The target is the HTH LytTR-type domain-containing protein from Emticicia agri.

Target sequence: MSRKITQLAYLKTLYKSKNLYDANHIFYTMKTLYVTKKVQVLIDNIRYLQADINYTTIFTCQKENIISTTTIKRLNDKLDSDNFIRINKKIIINRVFIRNYSFDNNKIILDNGEIFSLSRRKNRALRDILEIH

Starting binder sequence: DKEEEEINKFISEFSDWVVKELKKLRKSGKLSEKEIKKLVSQAKQGYKNLNLMFGNNVSDKEADKIFSKVFQ

The two are predicted to dock like this:
């Protein structure tokens, strides 16, 4: 069952209650990040961020990749979440999307099959954080 | 295609319902205009977040067009 269909079924349940304050509160309080002046992304939809020379790319669990001229450091400061782990100069990963972590192989595998390698130093430094289920 | 149509239909029905209820609340006279404006602002952000949930990035201008109806 697709993520979108599961989400829609939940939302329909909320709508059937016809409780304006409950429905509005749930949607209003979702945490978002302004990645440009006019473009927001739901923080919970971010898989990882990748720094390039002049911009940062936000990879989401939806089909859209979003390009921002904001630095990865400044975006990370705005995220204000324990789930986002910087694994090197270029990559910040949302640990919610990690499917598998191999300490012995220095690798992180995301839910979509993307693989990231860690330096030995970073692997040791992040082990306790990355081994949490 | 059917999924996207169903999602868009739900978003439209939900937003129409929210606008209708906020109009009723405003017309009741029980809340100040300031309080109504705050609820409308929250509803606009909620609508944008609902769209974002499904990968739709709705502009402030588009959201304003929908929720300005509360004051008409």
């Amino acid at each position: 069952m697709s993520r979108k269909i599961t989400q829609l079924a939940y939302l329909k349940t909320l709508y059937k209650s016809k409780n304006l304050y409950d429905a509005n509160h749930i949607f209003y309080t979702m945490k978002t990040l302004y990645v440009t002046k006019k473009v927001q992304v739901l923080i919970d939809n971010i898989r990882y961020l990748q720094a390039d020379i002049n911009y940062t790319t936000i990879f989401t669990c939806q089909k859209e990749n979003i390009i921002s001229t904001t630095t990865i450091k400044r975006l990370n400061d705005k995220l204000d979440s324990d789930n986002f782990i910087r694994i090197n100069k270029k990559i910040i990963i949302n640990r919610v999307f990690i499917r598998n972590y191999s300490f012995d192989n220095n690798k992180i595998i995301l839910d979509n099959g993307e693989i990231f390698s860690l330096s030995r130093r970073k692997n040791r430094a992040l082990r306790d954080i990355l081994e949490i289920h | 295609d059917k999924e996207e149509e169903e999602i868009n239909k739900f978003i439209s029905e939900f937003s129409d319902w929210v606008v209708k209820e906020l109009k009723k609340l405003r017309k009741s006279g029980k809340l100040s205009e300031k309080e109504i404006k705050k609820l409308v602002s929250q509803a606009k952000q909620g609508y944008k977040n609902l769209n974002l949930m499904f990968g739709n990035n709705v502009s402030d201008k588009e959201a304003d067009k929908i929720f300005s109806k509360v004051f008409q």

All structures here were modeled, and every effect on binding is a prediction drawn from them rather than a measurement.

Within the binder, the L52F change decreased predicted affinity. In the starting design, L52 on the second helix lay against Q40 and L42 in the target's strands. The mutant could not be placed reliably on the target, so the idea that a rigid ring was too bulky there remains a guess.

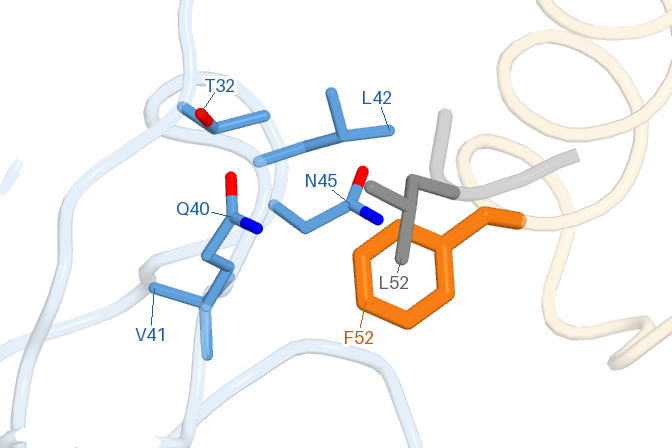
L52F near target Q40 and L42, with the old side chain gray, the new one orange and target residues blue. The close-ups each come from a single predicted structure, whose polar contacts are dashed; the discussion ignores those that don't recur across predictions.

For N49H, the computed binding was about the same. N49, also on the second helix, hydrogen-bonded to the backbone of target F27 and touched M30 and L42. Histidine kept that bond, added another to the Y28 backbone and traded L42 for T32. Its polar ring apparently could do the amide's job, but the starting design remained the current lead.

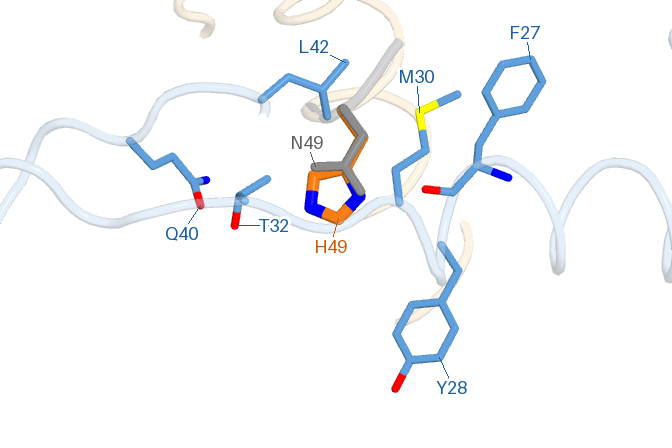
N49H with target F27, Y28, M30, T32 and L42.

According to the model, F54H likely diminished binding. Binder F54 had rested on K4, Q7, L8 and L11 along one target helix. The mutant gave no dependable pose, though a smaller, more polar ring would plausibly suit those leucines less well.

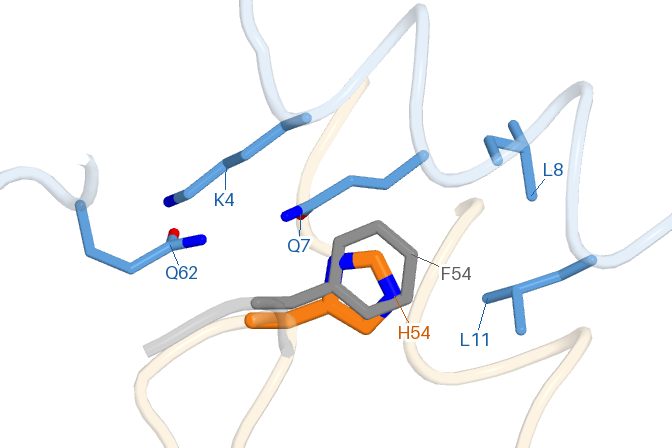
F54H beside target K4, Q7, L8 and L11.

When the binder took on E3F and M53S, its predicted engagement was impaired. E3, on the first helix, had hydrogen-bonded to target S2 and touched I5, while M53 had reached among Q7, L11, M30 and L42. The changes removed a hydrogen-bond acceptor and a long nonpolar side chain, but the pose was uncertain and neither could be singled out.

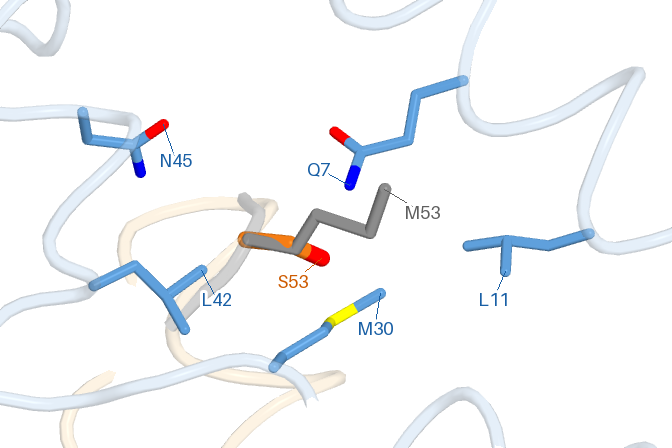
M53S among target Q7, L11, M30 and L42.

The E13H change left predicted affinity essentially unaltered. E13, on the binder's first helix, only grazed target Y15 and so had little to lose. The mutant's placement was uncertain, which left the result in some doubt, and it was not kept.

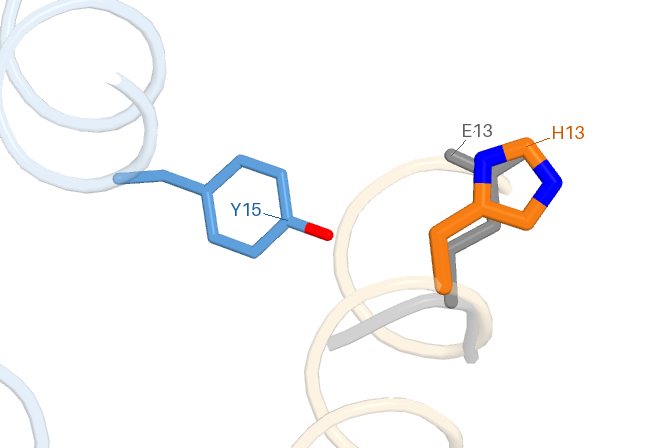
E13H next to target Y15.

For F10I with V18W, both on the first helix, the computed outcome was a large increase in binding. F10 had covered target L8, L11, K12 and Y15, whereas isoleucine reached only L11 and K12. V18 had touched L20, while tryptophan lay on A23 and F27 and hydrogen-bonded to N24. An indole offers both a broad nonpolar face and a donor, which may have suited this helical patch. Binder E4 also gained a salt bridge to target K4. The two changes were not tested separately, and the double mutant became the current lead.

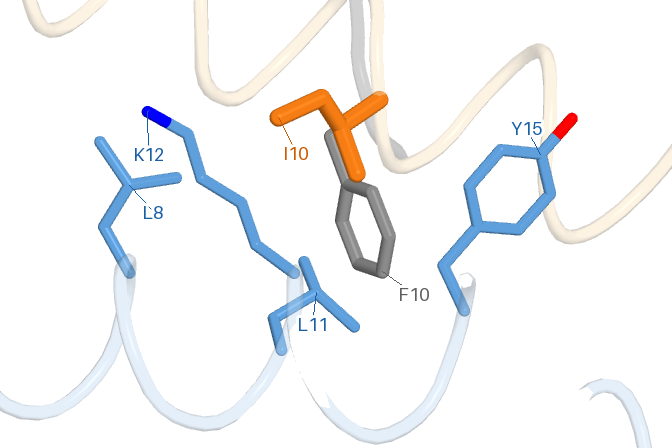
F10I against target L8, L11, K12 and Y15.

By the model's account, E3V with L50F likely diminished binding greatly. Valine lost the contact that E3 made with target I5 and merely brushed K4 and L8. On the second helix, F50 met the same L11 and F27 as leucine had, but binder I10 and F14 lost L11, and F54 lost L8. The larger ring may have crowded its neighbors, although the change at position 3 could also have been responsible.

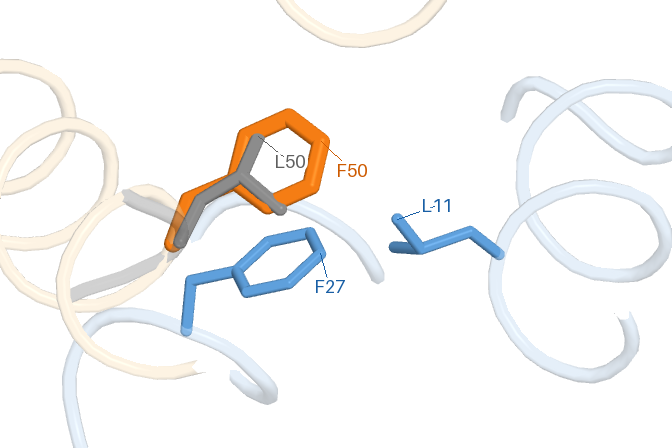
L50F beside target L11 and F27.

With I11W in the binder, modeled engagement was severely impaired. The isoleucine, on the first helix, had made only glancing contact with target L11. Tryptophan may have lacked room or disturbed the binder's own fold, but no trustworthy pose emerged to settle the matter.

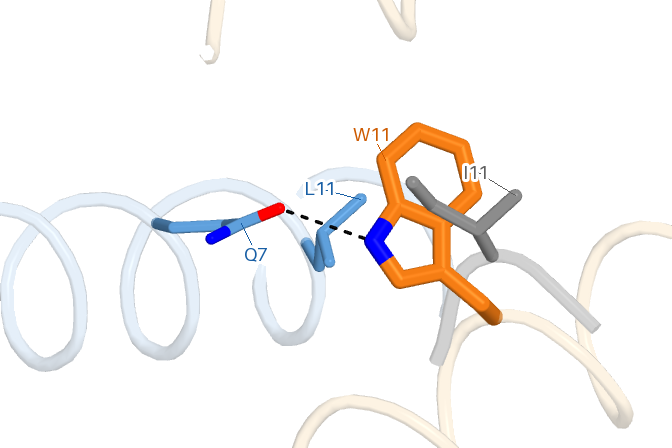
I11W near target Q7 and L11.

Together, Q42Y and N49L sharply decreased predicted affinity. On the binder's second helix, position 42 shifted its contact from target Y28 to F27. Leucine at 49 touched F27 and M30, but its side chain could not form the hydrogen bond to the F27 backbone. Farther away, the salt bridge from binder E4 to target K4 disappeared. The lost polar contacts were a plausible cause, with the share of each change unknown.

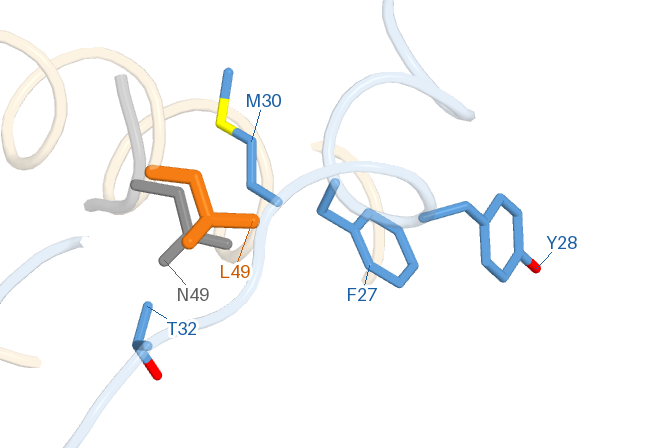
N49L with target F27, Y28, M30 and T32.

The computed result for E4D with I10F was an increase in binding. Aspartate kept the salt bridge to target K4 on a shorter side chain. The restored phenylalanine again spanned L8, L11, K12 and Y15, and binder W17 regained Y15. Wider coverage of the target helix was a reasonable explanation, though a contribution from D4 could not be excluded. This mutant, still carrying W18, became the current lead.

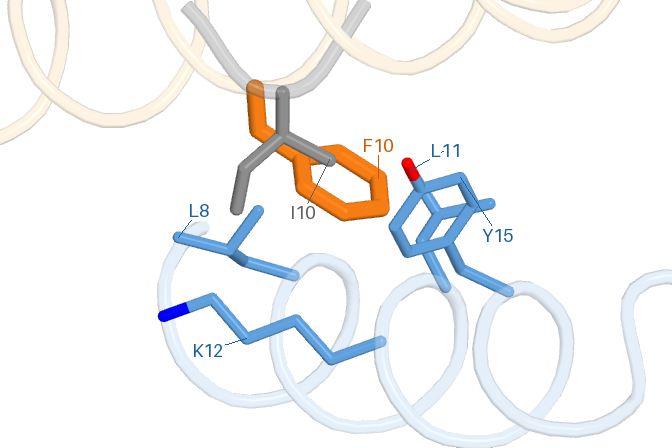
I10F against target L8, L11, K12 and Y15.

The model indicated that N49Y likely weakened binding. Tyrosine spread over target F27, Y28, M30 and T32, touching more than asparagine had, yet it gave up the hydrogen bond to the F27 backbone. Histidine had preserved both that bond and the predicted binding, while leucine and tyrosine lacked the bond in mutants that fared worse. The position therefore seemed to need a well-placed donor more than extra surface.

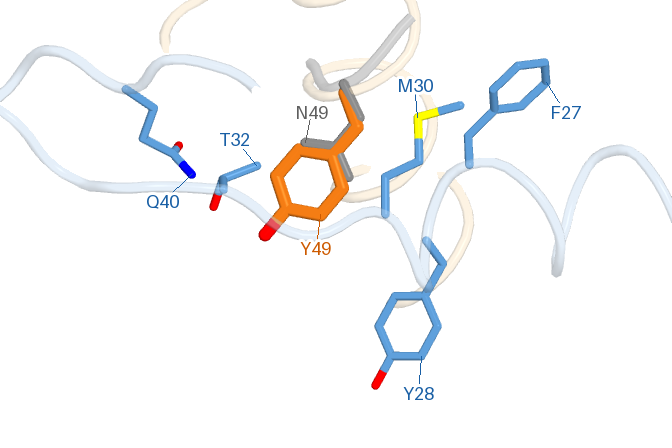
N49Y with target F27, Y28, M30 and T32.

When the binder took on E21D, its expected engagement was preserved. Both acids, on the first helix, rested against target L20, and binder L25 now touched that leucine too. Side-chain length seemed to matter little here, and the current lead kept E21.

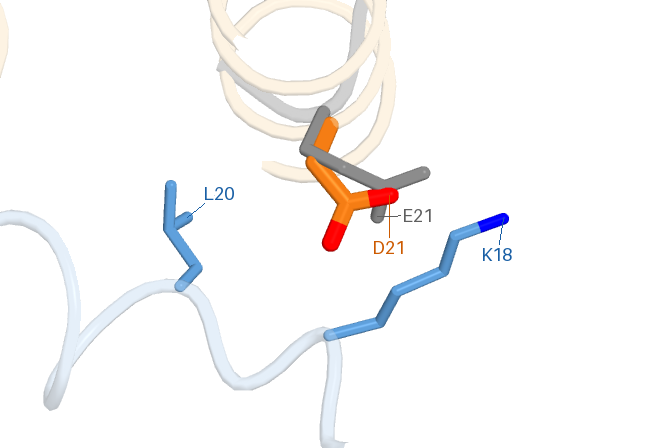
E21D near target K18 and L20.

Within the binder, the N57H change increased predicted affinity. N57, in the loop after the second helix, had touched target V39 and hydrogen-bonded to the Q40 backbone. Histidine turned instead to E64 on a target strand, lying against it and forming a hydrogen bond. An imidazole can donate to a carboxylate while offering a flat face for contact, which probably made the exchange worthwhile. The mutant became the current lead.

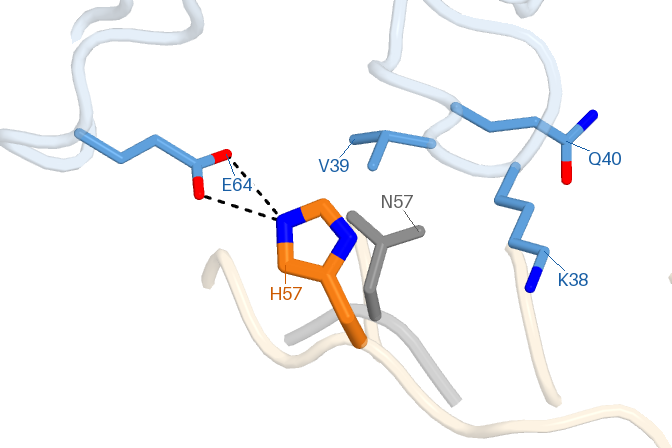
N57H with target V39, Q40 and E64.

For E13D with F54A, computed binding fell steeply. Aspartate at 13 skimmed target Y15 much as glutamate had. Alanine at 54 lost the ring's contacts with Q7 and L11 and scarcely reached Q62, and binder H57 no longer lay against E64. This pair could not separate the two effects, but the earlier F54H result also pointed to a need for a large nonpolar group at 54.

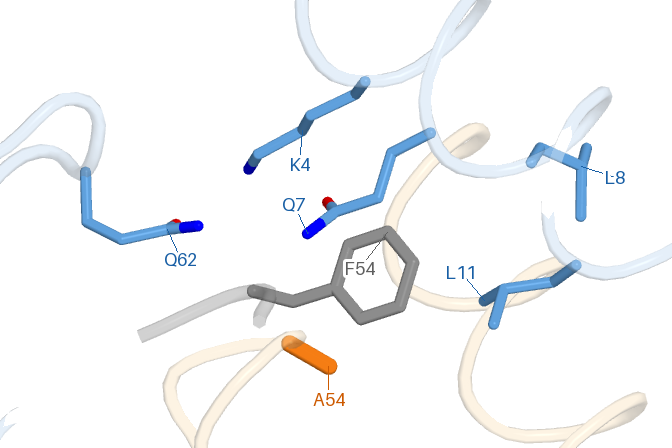
F54A with target Q7, L11 and Q62.

Judging from the model, D1N likely had no effect on binding. Neither residue made lasting contact with the target from the binder's N-terminus, so removing the charge presumably disturbed little. D1 was retained.

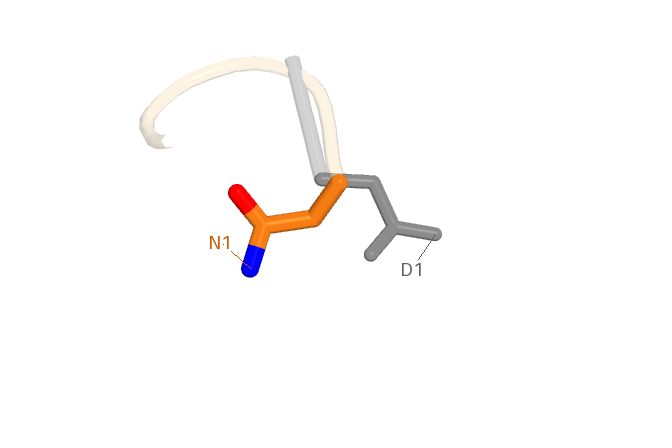
D1N, with no target residue close enough to be drawn.

Given E13Y, the binder's predicted engagement held steady. Even tyrosine only grazed target Y15. Elsewhere, binder I7 and F14 gained contacts with target leucines, while M53 lost L11. As with histidine, a ring at this peripheral position brought no evident benefit, and the change was not adopted.

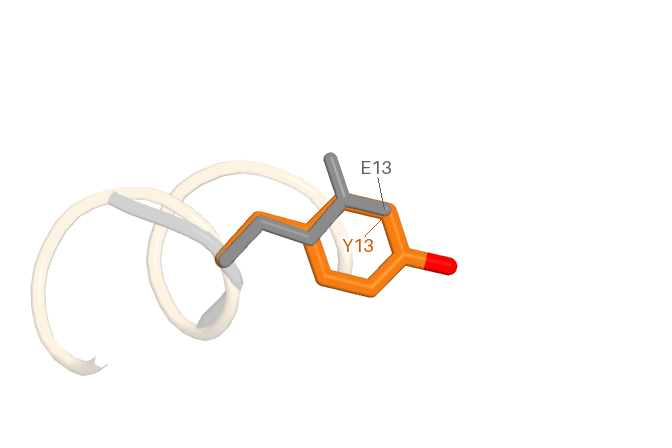
E13Y, shown without target residues because none is close enough.

The paired changes L31E and L52I decreased modeled affinity. In a binder loop, glutamate turned a marginal contact with target Y21 into a hydrogen bond. Isoleucine at 52 kept Q40 and L42 and added T32 and V41, but the backbone hydrogen bond from that position to N45 was lost. Binder H57 also let go of E64, and M53 of L11. Branching close to the backbone may have displaced this end of the helix, although L31E could not be ruled out.

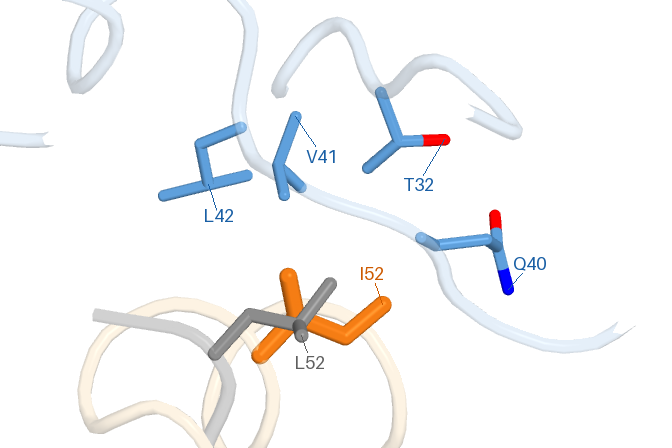
L52I among target T32, Q40, V41 and L42.

The best design overall was the N57H mutant, which differed from the start by E4D, V18W and N57H. It was predicted to bind far better than the starting design, and its interface was modeled with confidence.

Final binder sequence: DKEDEEINKFISEFSDWWVKELKKLRKSGKLSEKEIKKLVSQAKQGYKNLNLMFGNHVSDKEADKIFSKVFQ

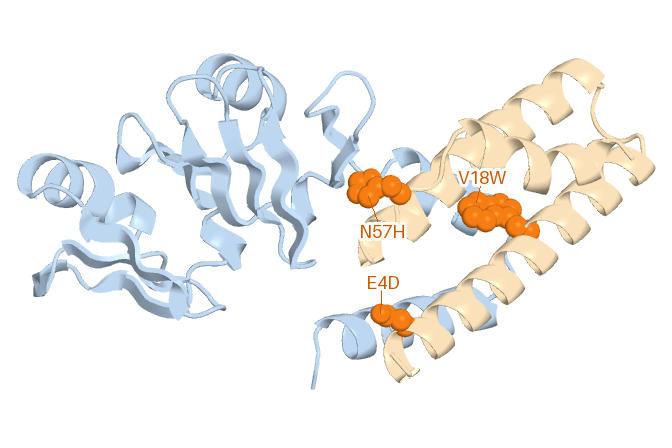
The final complex, with the target pale blue, the binder pale orange and the side chains that differ from the start as orange spheres.

The predictions favored a binder that covered the target's helices with large nonpolar side chains. On the binder's first helix, F10, F14 and W17 surrounded target Y15, and W18 lay on A23 and F27 while bonding to N24, although the support for F10 and W18 came from paired changes. On the second helix, L50, M53 and F54 gathered around target L11, and L52 met Q40 and L42. Around this core, the favored polar groups were an acid at binder position 4 facing target K4, a donor such as asparagine or histidine at 49 for the F27 backbone, and histidine at 57 for E64.

The predictions argued against a smaller or more polar residue at binder position 54, tyrosine at 49, tryptophan at 11 and phenylalanine at 52. Serine at 53, phenylalanine at 50, leucine at 49 and isoleucine at 52 were suspect too, though each was tried only with another change. Positions 1, 13 and 21 tolerated the single changes made there without gain. Touching more of the target was not enough by itself, and mutants that did so at the expense of an established hydrogen bond tended to be predicted to bind less well.